# Nanobody substitutions against a bacterial dUTP diphosphatase

The target was a bacterial dUTP diphosphatase.

Target sequence: MQKNDEILYIKRINKFKLPLPAYHKGNGLDLRTSQNITLKPGKKVLVPTGFSIALPKDSIGLIKDRSSLAKKSLHVLAGVIDEDYRGEIGILLINLGKETFHAEKGSRIAQLLILPTKKVKVVEKKKLSLTSRGKNGWGSSGLS

Starting nanobody, numbered sequentially along the chain: EVQLVESGGGLVQAGGSLRLSCVASGIEIKFLMMAWYRQPPGNERDWVATIGFSRTKYADSVKGRFTVSRDNAKNTLYLQMNSLEPEDTATYYCWDYILKIWGQGTLVTVSS

Backbone model:
């Protein structure tokens, strides 16, 4: 039986005809601002993207920095989009640099990763199992 | 520490009105994407309304009776509830989708 977890449904919210989020390089879907941005050093802004999404079952959305903007000290705060969220995707930006950041409506300002999730039961243990990267250097006879 | 604290709940007669408040501390609400939920006694938490960038969305059961607003200067989200019905009896919570924070809740009881 085929799952739909390979499909991201997107709804356009605003009256602008921004391009749909799309892959360019790597694994992130481009997110564009639907408004002009003027962001002074040290300040935050929450900007609309003009889209809402329906995530595949057992997935989350993760909004992350674009490297080109990260080198200008722009950073995305928060950014975890829950599976059942249907509101407009917003991007919370902070300017950690020393110059005012400007971007026009439609500029790519972040990226969206679609990640599978696992739901787990949390159990405390006093010891954790060893891995192949655990203890090495015990001789062939061991210390038994 | 970021906190959301609801207030304004109480006992009200059917057909009456209440205004709930959700005061945020530790962050300005203009950086949040907020919603109201409610939990009827013995039931799961249900979505009530979400305030968006340009418009507010409401559950069908409350459309026309409930209004969400916010006052950034007071760092407060409001829920104006009119024409209350016994089925509106619940603990009301504010929620933020950005930081994933619940308030503590405020109880609304609507008597017939």
């Amino acid at each position: 039986m085929q799952k739909n977890d390979e499909i991201l449904y997107i709804k356009r919210i605003n009256k602008f005809k921004l391009p749909l989020p799309a892959y360019h390089k790597g694994n992130g879907l481009d997110l564009r601002t639907s408004q002009n941005i003027t962001l002074k050093p040290g300040k935050k802004v929450l900007v609309p993207t003009g889209f809402s999404i329906a995530l595949p079952k057992d997935s989350i959305g993760l909004i992350k920095d674009r490297s080109s903007l990260a080198k200008k000290s722009l950073h995305v705060l928060a950014g975890v989009i829950d599976e059942d969220y249907r509101g407009e995707i917003g991007i919370l930006l902070i300017n950690l640099g020393k110059e005012t950041f400007h971007a026009e409506k439609g500029s790519r300002i972040a990226q969206l990763l679609i990640l599978p999730t696992k739901k787990v039961k949390v159990v405390e243990k006093k010891k954790l199992s060893l891995t192949s990267r655990g203890k090495n250097g015990w001789g062939s006879s061991g210390l038994s | 520490e970021v906190q959301l604290v609801e207030s304004g709940g109480g006992l009200v007669q059917a057909g009456g009105s209440l205004r709930l408040s959700c005061v945020a501390s530790g962050i300005e609400i203009k950086f949040l994407m907020m919603a109201w939920y409610r939990q009827p006694p013995g039931n799961e938490r249900d979505w009530v309304a979400t305030i968006g960038f340009s418009r507010t969305k409401y559950a069908d059961s409350v459309k026309g009776r409930f209004t969400v607003s916010r006052d950034n200067a007071k760092n407060t989200l409001y829920l104006q509830m009119n024409s209350l019905e016994p089925e509106d009896t619940a603990t009301y919570y504010c929620w933020d989708y950005i930081l994933k924070i619940w308030g503590q809740g405020t109880l609304v009881t609507v008597s017939s």

All structures and binding outcomes here are computational predictions, and none comes from an assay.

## CDR1 and CDR2 around the target's Leu46 and Glu88

The first mutant was Phe31→Met/Phe53→Leu/Ile98→Leu. Phe31 had rested on the target's Lys44, Val45 and Leu92, Phe53 had covered its Leu46, Val47, Pro48, Glu88 and Gly90, and Ile98 had only grazed the surface. The substitutions were predicted to make the binder bind far worse than the starting design, which remained the reference. No reliable pose emerged. Removing two aromatic rings may have cost too much packing, though the changes were not tested separately.

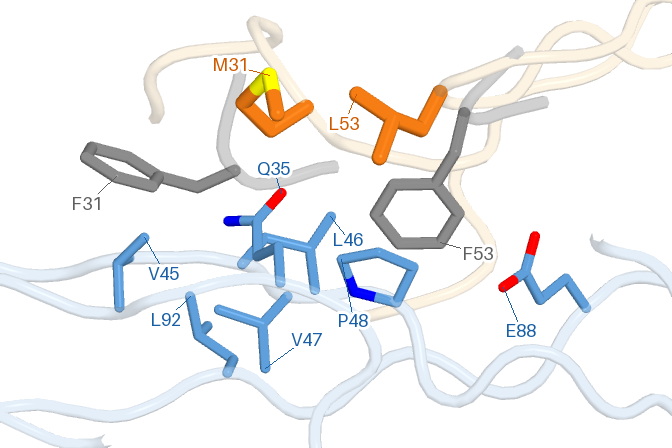
Phe53→Leu and Phe31→Met laid onto the earlier pose near the target's Val45, Leu46, Pro48 and Leu92, with old side chains gray, new ones orange and target residues blue. Only one of the repeated predictions is pictured each time, with dashes for its possible hydrogen bonds; the description keeps to bonds found in a majority of the models.

In Met33→Leu/Gly52→Ser, the methionine had packed against the target's Leu46 and the glycine had made no lasting contact. The prediction placed this mutant above the reference, and both substitutions were carried forward. Leu33 kept the Leu46 contact, while Ser52 hydrogen-bonded to the target's backbone at Glu88. A small hydroxyl plausibly suited that loop, although the leucine may also have contributed.

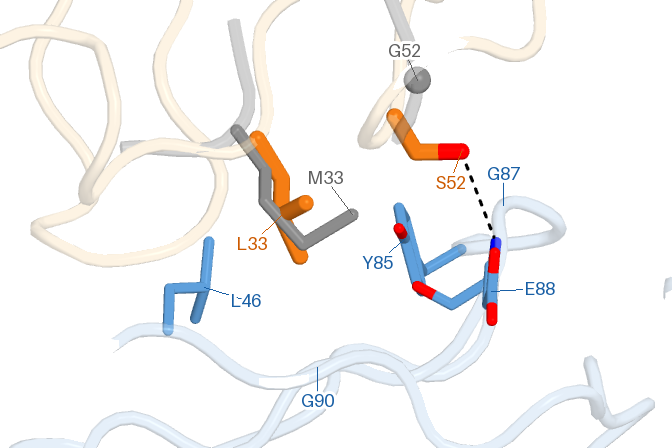
Met33→Leu and Gly52→Ser with the target's Leu46, Tyr85, Gly87 and Glu88.

Ser52→Asn/Arg55→Tyr replaced that serine and an arginine that lay on the target's Ile13 and formed a salt bridge with its Glu88. Modeling suggested much looser binding than the reference and gave no trustworthy complex. Asparagine may have been too large for the serine's place, and tyrosine could not form the salt bridge, but neither effect was isolated.

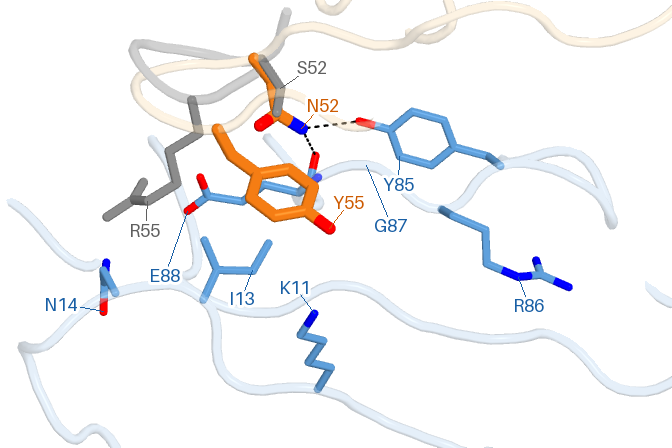
Arg55→Tyr and Ser52→Asn with the target's Lys11, Ile13, Gly87 and Glu88.

Phe53→Gly removed the ring spanning the target's Leu46–Pro48 stretch, Glu88 and Gly90. Bearing this substitution alone, the binder was predicted to bind far less strongly and could not be placed with confidence. The ring probably served as an anchor across that surface, and glycine may also have made CDR2 more flexible.

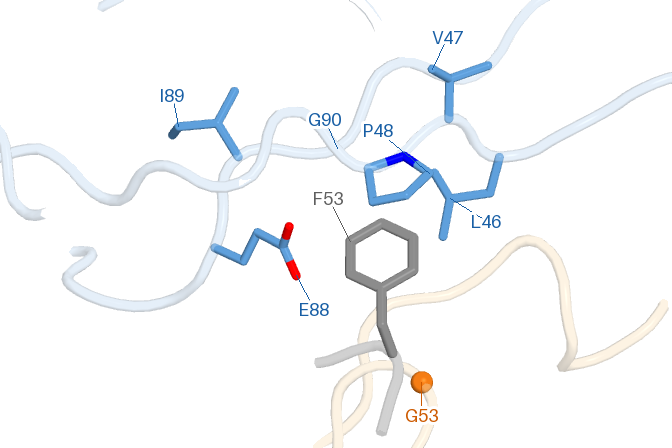
Phe53→Gly with the target's Leu46, Val47, Pro48, Glu88 and Gly90.

Leu33→Gln put an amide where leucine had touched the target's Leu46. Introducing it left the predicted affinity about unchanged, so Leu33 stayed. Gln33 hydrogen-bonded to the target's Tyr85 and Glu88 backbone, while the Leu46 packing and the binder's Ser52 hydrogen bond disappeared. The gains and losses apparently canceled, with Gln33 taking over the serine's partner.

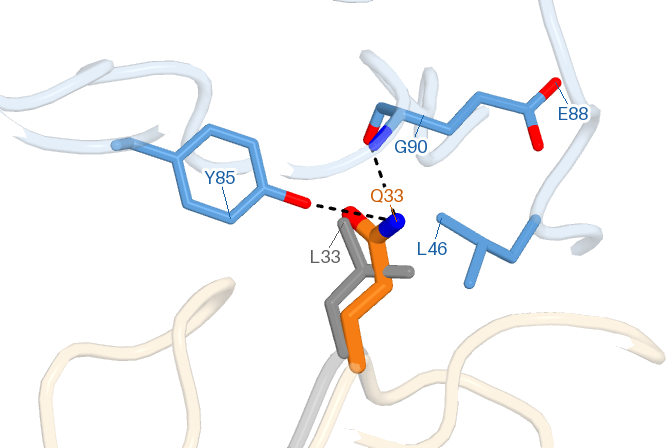
Leu33→Gln with the target's Leu46, Tyr85 and Glu88.

## The CDR2 flank and the target's Tyr85–Glu88 loop

Lys57→Glu reversed the charge of a residue that brushed the target's Arg86 and, in the starting design, had lain near its Lys11. The substitution was predicted to improve binding, and the mutant became the reference. Glu57 made no persistent contact, although the binder's Ser52 now packed against the target's Gly87. Relief of repulsion from the nearby basic residues was a likely explanation.

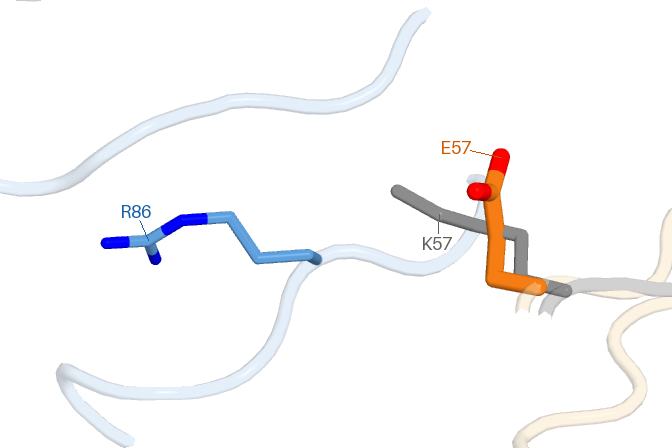
Lys57→Glu with the target's Arg86.

Phe53→Arg/Arg55→Pro/Ile98→Val altered the ring on the target's Leu46–Pro48 stretch, the arginine beside its Ile13 and Lys11, and a marginal CDR3 contact. In predicted binding the mutant fell far below the reference, with no dependable pose. Arginine would have brought charge onto a largely nonpolar patch and proline could have distorted CDR2, and either might have been enough.

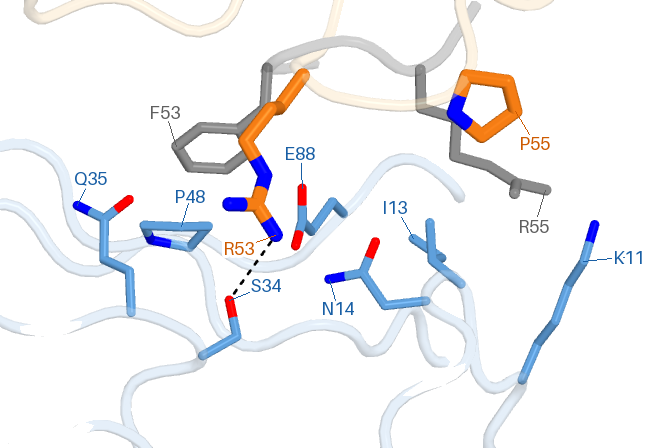
Phe53→Arg and Arg55→Pro with the target's Lys11, Ile13, Pro48 and Glu88.

Ser52→Asp/Phe53→Leu/Tyr97→Arg changed the serine against the target's Gly87 and Glu88, the neighboring phenylalanine, and a tyrosine resting on the target's Tyr85. The calculation pointed to greatly weakened binding and did not settle on a complex. Two aromatic contacts had been replaced and an acid set beside the target's Glu88, so several causes were possible.

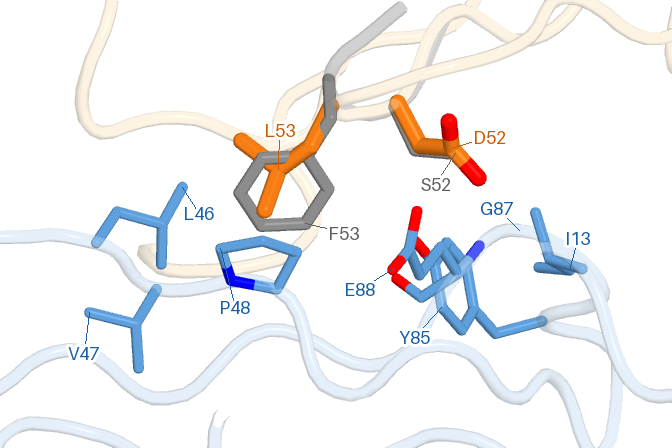
Phe53→Leu and Ser52→Asp laid onto the earlier pose near the target's Leu46, Pro48, Gly87 and Glu88.

Leu32→Ile/Ser52→Asp combined a change to a leucine that scarcely reached the target's Leu46 with replacement of the serine bonded to its Glu88 backbone. This binder was expected to bind far less strongly, and its position was uncertain. Aspartate was the likelier cause, since it lacks serine's hydrogen-bond donor and could repel Glu88. An effect of the β-branched isoleucine on CDR1 could not be excluded.

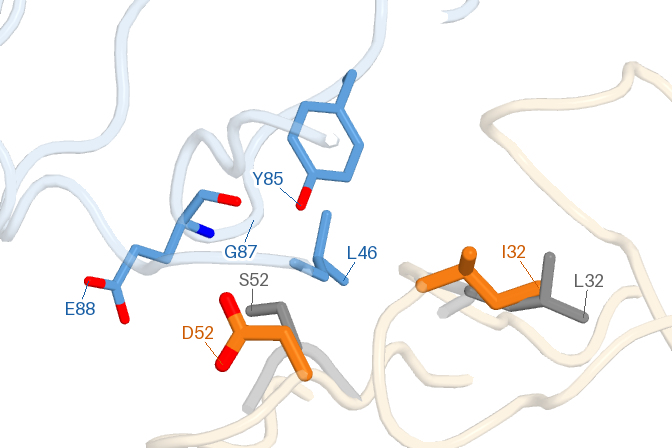
Ser52→Asp and Leu32→Ile laid onto the earlier pose near the target's Leu46, Gly87 and Glu88.

## CDR1 and CDR3 from the target's Lys44 to its Tyr85

In Lys30→Pro/Leu33→Asn/Ser52→Gly, the lysine had skimmed the target's Leu46, the leucine had packed on it, and the serine had held its Glu88 backbone. Introducing the three sharply decreased predicted affinity and left no credible pose. The starting design had docked with Gly52, so that reversion alone seemed an insufficient explanation. Losing the leucine's packing along with the serine's bond may have mattered more.

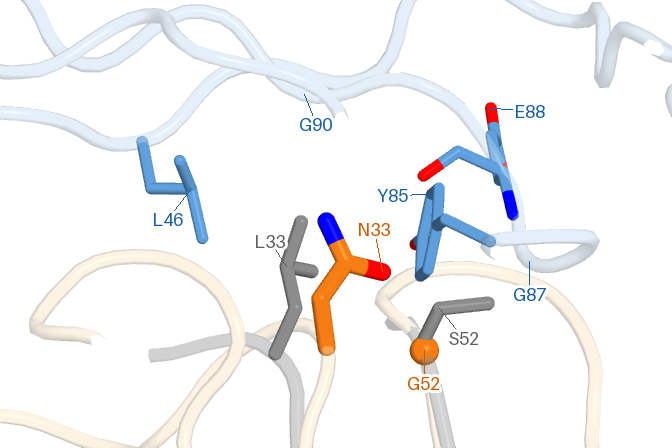
Leu33→Asn and Ser52→Gly laid onto the earlier pose near the target's Leu46, Tyr85 and Glu88.

Phe31→Leu/Met34→Leu/Tyr97→Trp changed the ring on the target's Lys44, Val45 and Leu92, a methionine with no regular target contact, and the tyrosine on the target's Tyr85. The set was predicted to make the binder bind better, and all three entered the reference. Leu31 retained the phenylalanine's partners, Trp97 reached the target's Asp82 and Asp84 as well as Tyr85, and the binder's Leu33 gained contact with Tyr85. The indole's broader coverage offered a plausible reason, but its share was not separated from that of the leucines.

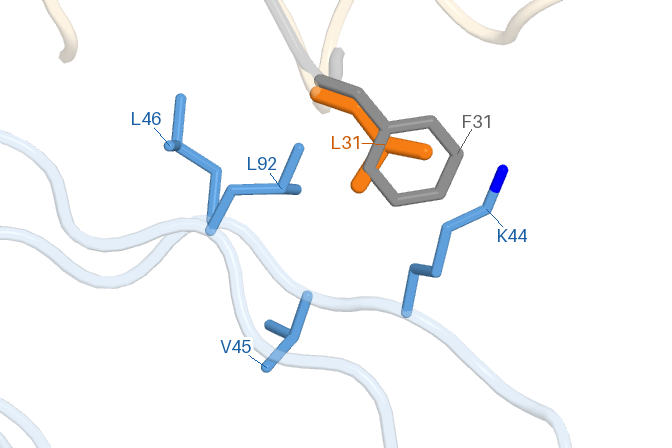
Phe31→Leu with the target's Lys44, Val45, Leu46 and Leu92.

## Contacts at the target's Lys11 and Asp82

Arg55→His replaced a side chain that packed on the target's Ile13 while carrying positive charge close to its Lys11. The prediction put the mutant about level with the reference, and Arg55 was retained. His55 kept the Ile13 contact, and the binder's Glu57 formed a salt bridge with Lys11. These contacts did not explain the absence of a gain, though the result suggested that arginine was not essential here.

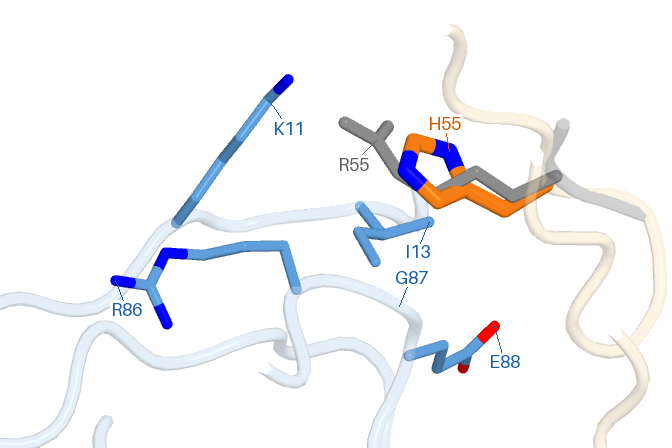
Arg55→His with the target's Lys11, Ile13 and Glu88.

Lys100→Phe removed a CDR3 lysine that packed on the target's Val80, hydrogen-bonded to its backbone and formed a salt bridge with Asp82. The modeled complex suggested looser binding, so the lysine stayed. Phe100 still touched Val80 but made neither polar interaction. Nonpolar contact alone apparently could not replace the ammonium group.

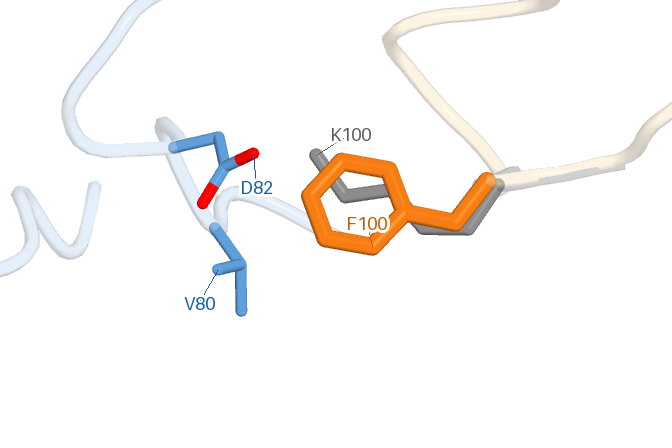
Lys100→Phe with the target's Val80 and Asp82.

## The surface between the target's Leu46 and Tyr85

Leu33→Phe/Ser52→Arg enlarged both the leucine bridging the target's Leu46 and Tyr85 and the serine against its Gly87 and Glu88. With these substitutions the binder was predicted to bind far less strongly. Phe33 packed on the target's Leu46 and Gly90, and Arg52 touched Gly87 and hydrogen-bonded to Tyr85. The bond to the Glu88 backbone was gone, and the binder's Phe53 lost the target's Val47 and Gly90. The added bulk probably displaced that ring, at a cost that new contacts elsewhere, including a salt bridge from the binder's Arg55 to Glu88, did not repay.

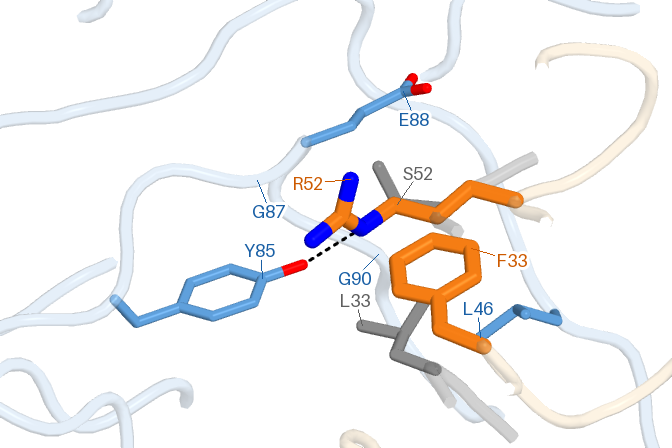
Leu33→Phe and Ser52→Arg with the target's Leu46, Tyr85, Gly87, Glu88 and Gly90.

Lys30→Thr/Leu33→Val/Phe53→Met altered the peripheral lysine near the target's Leu46, the bridging leucine and the ring across the target's Leu46–Pro48 stretch. Together they caused a large drop in predicted affinity. Thr30 remained peripheral, Val33 kept Tyr85 but lost Leu46, and Met53 kept the ring's partners except Val47. The binder's Ser52 came away from the target's loop, while its Ser54 hydrogen-bonded to Glu88. The shorter valine and flexible methionine likely filled the site less well.

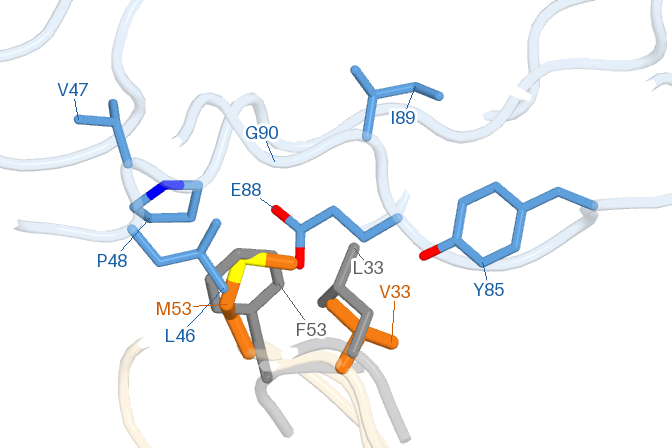
Phe53→Met and Leu33→Val with the target's Leu46, Val47, Pro48, Tyr85 and Glu88.

Lys30→Pro/Leu33→Gln/Trp97→Asn changed the same lysine and leucine, along with the tryptophan over the target's Asp82, Asp84 and Tyr85. The mutant was predicted to bind worse than the reference. Pro30 stayed at the margin, Gln33 again bonded to the target's Tyr85 and Glu88 backbone, and the binder's Ser52 lost its contacts. Of the tryptophan's partners, Asn97 kept only Tyr85. Because Gln33 alone had been neutral in an earlier background, loss of the indole was a reasonable suspect, although proline may have contributed.

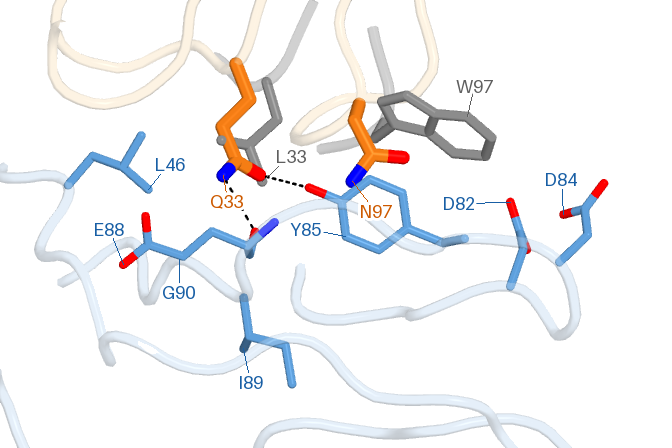
Leu33→Gln and Trp97→Asn with the target's Leu46, Asp82, Asp84, Tyr85 and Glu88.

## What the predictions favored on this target

The best design carried Phe31→Leu/Met33→Leu/Met34→Leu/Gly52→Ser/Lys57→Glu/Tyr97→Trp. It was predicted to bind far better than the starting nanobody, with a confidently modeled interface.

Final sequence: EVQLVESGGGLVQAGGSLRLSCVASGIEIKLLLLAWYRQPPGNERDWVATISFSRTEYADSVKGRFTVSRDNAKNTLYLQMNSLEPEDTATYYCWDWILKIWGQGTLVTVSS

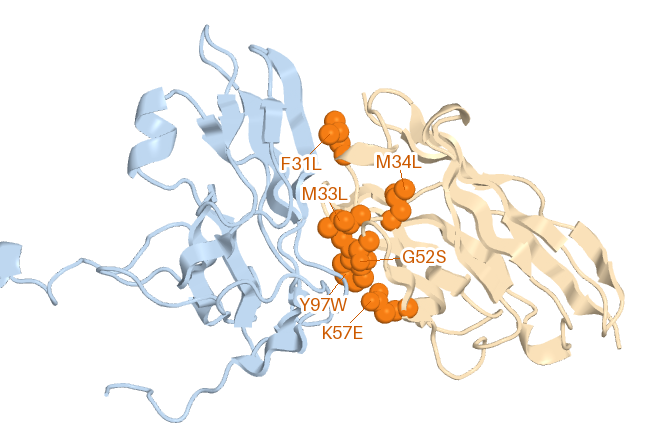
The whole final complex, with the target pale blue, the binder pale orange and side chains that differ from the start as orange spheres.

The predictions favored phenylalanine at binder position 53, across the target's Leu46–Pro48 stretch, Glu88 and Gly90. Every mutant lacking it fared far worse, although only glycine was tested alone. Beside it, they favored a small serine at 52, bonded to the target's Glu88 backbone, and leucine at 33 between the target's Leu46 and Tyr85, where glutamine was an even trade. Leucine sufficed at binder position 31 against the target's Lys44, Val45 and Leu92.

In CDR3, the preferred design had a broad aromatic at 97 over the target's Asp82, Asp84 and Tyr85, and lysine at 100 for its Val80 backbone and Asp82. Glutamate was favored over lysine at binder position 57, near the target's basic residues, while 55 accepted arginine or histidine against the target's Ile13.

The predictions argued against giving up the binder's Phe53 ring or the ammonium group of its Lys100. With less certainty, because these changes came in combinations, they also disfavored larger or charged residues at 52, asparagine, valine or phenylalanine at 33, and nonaromatic residues at 97.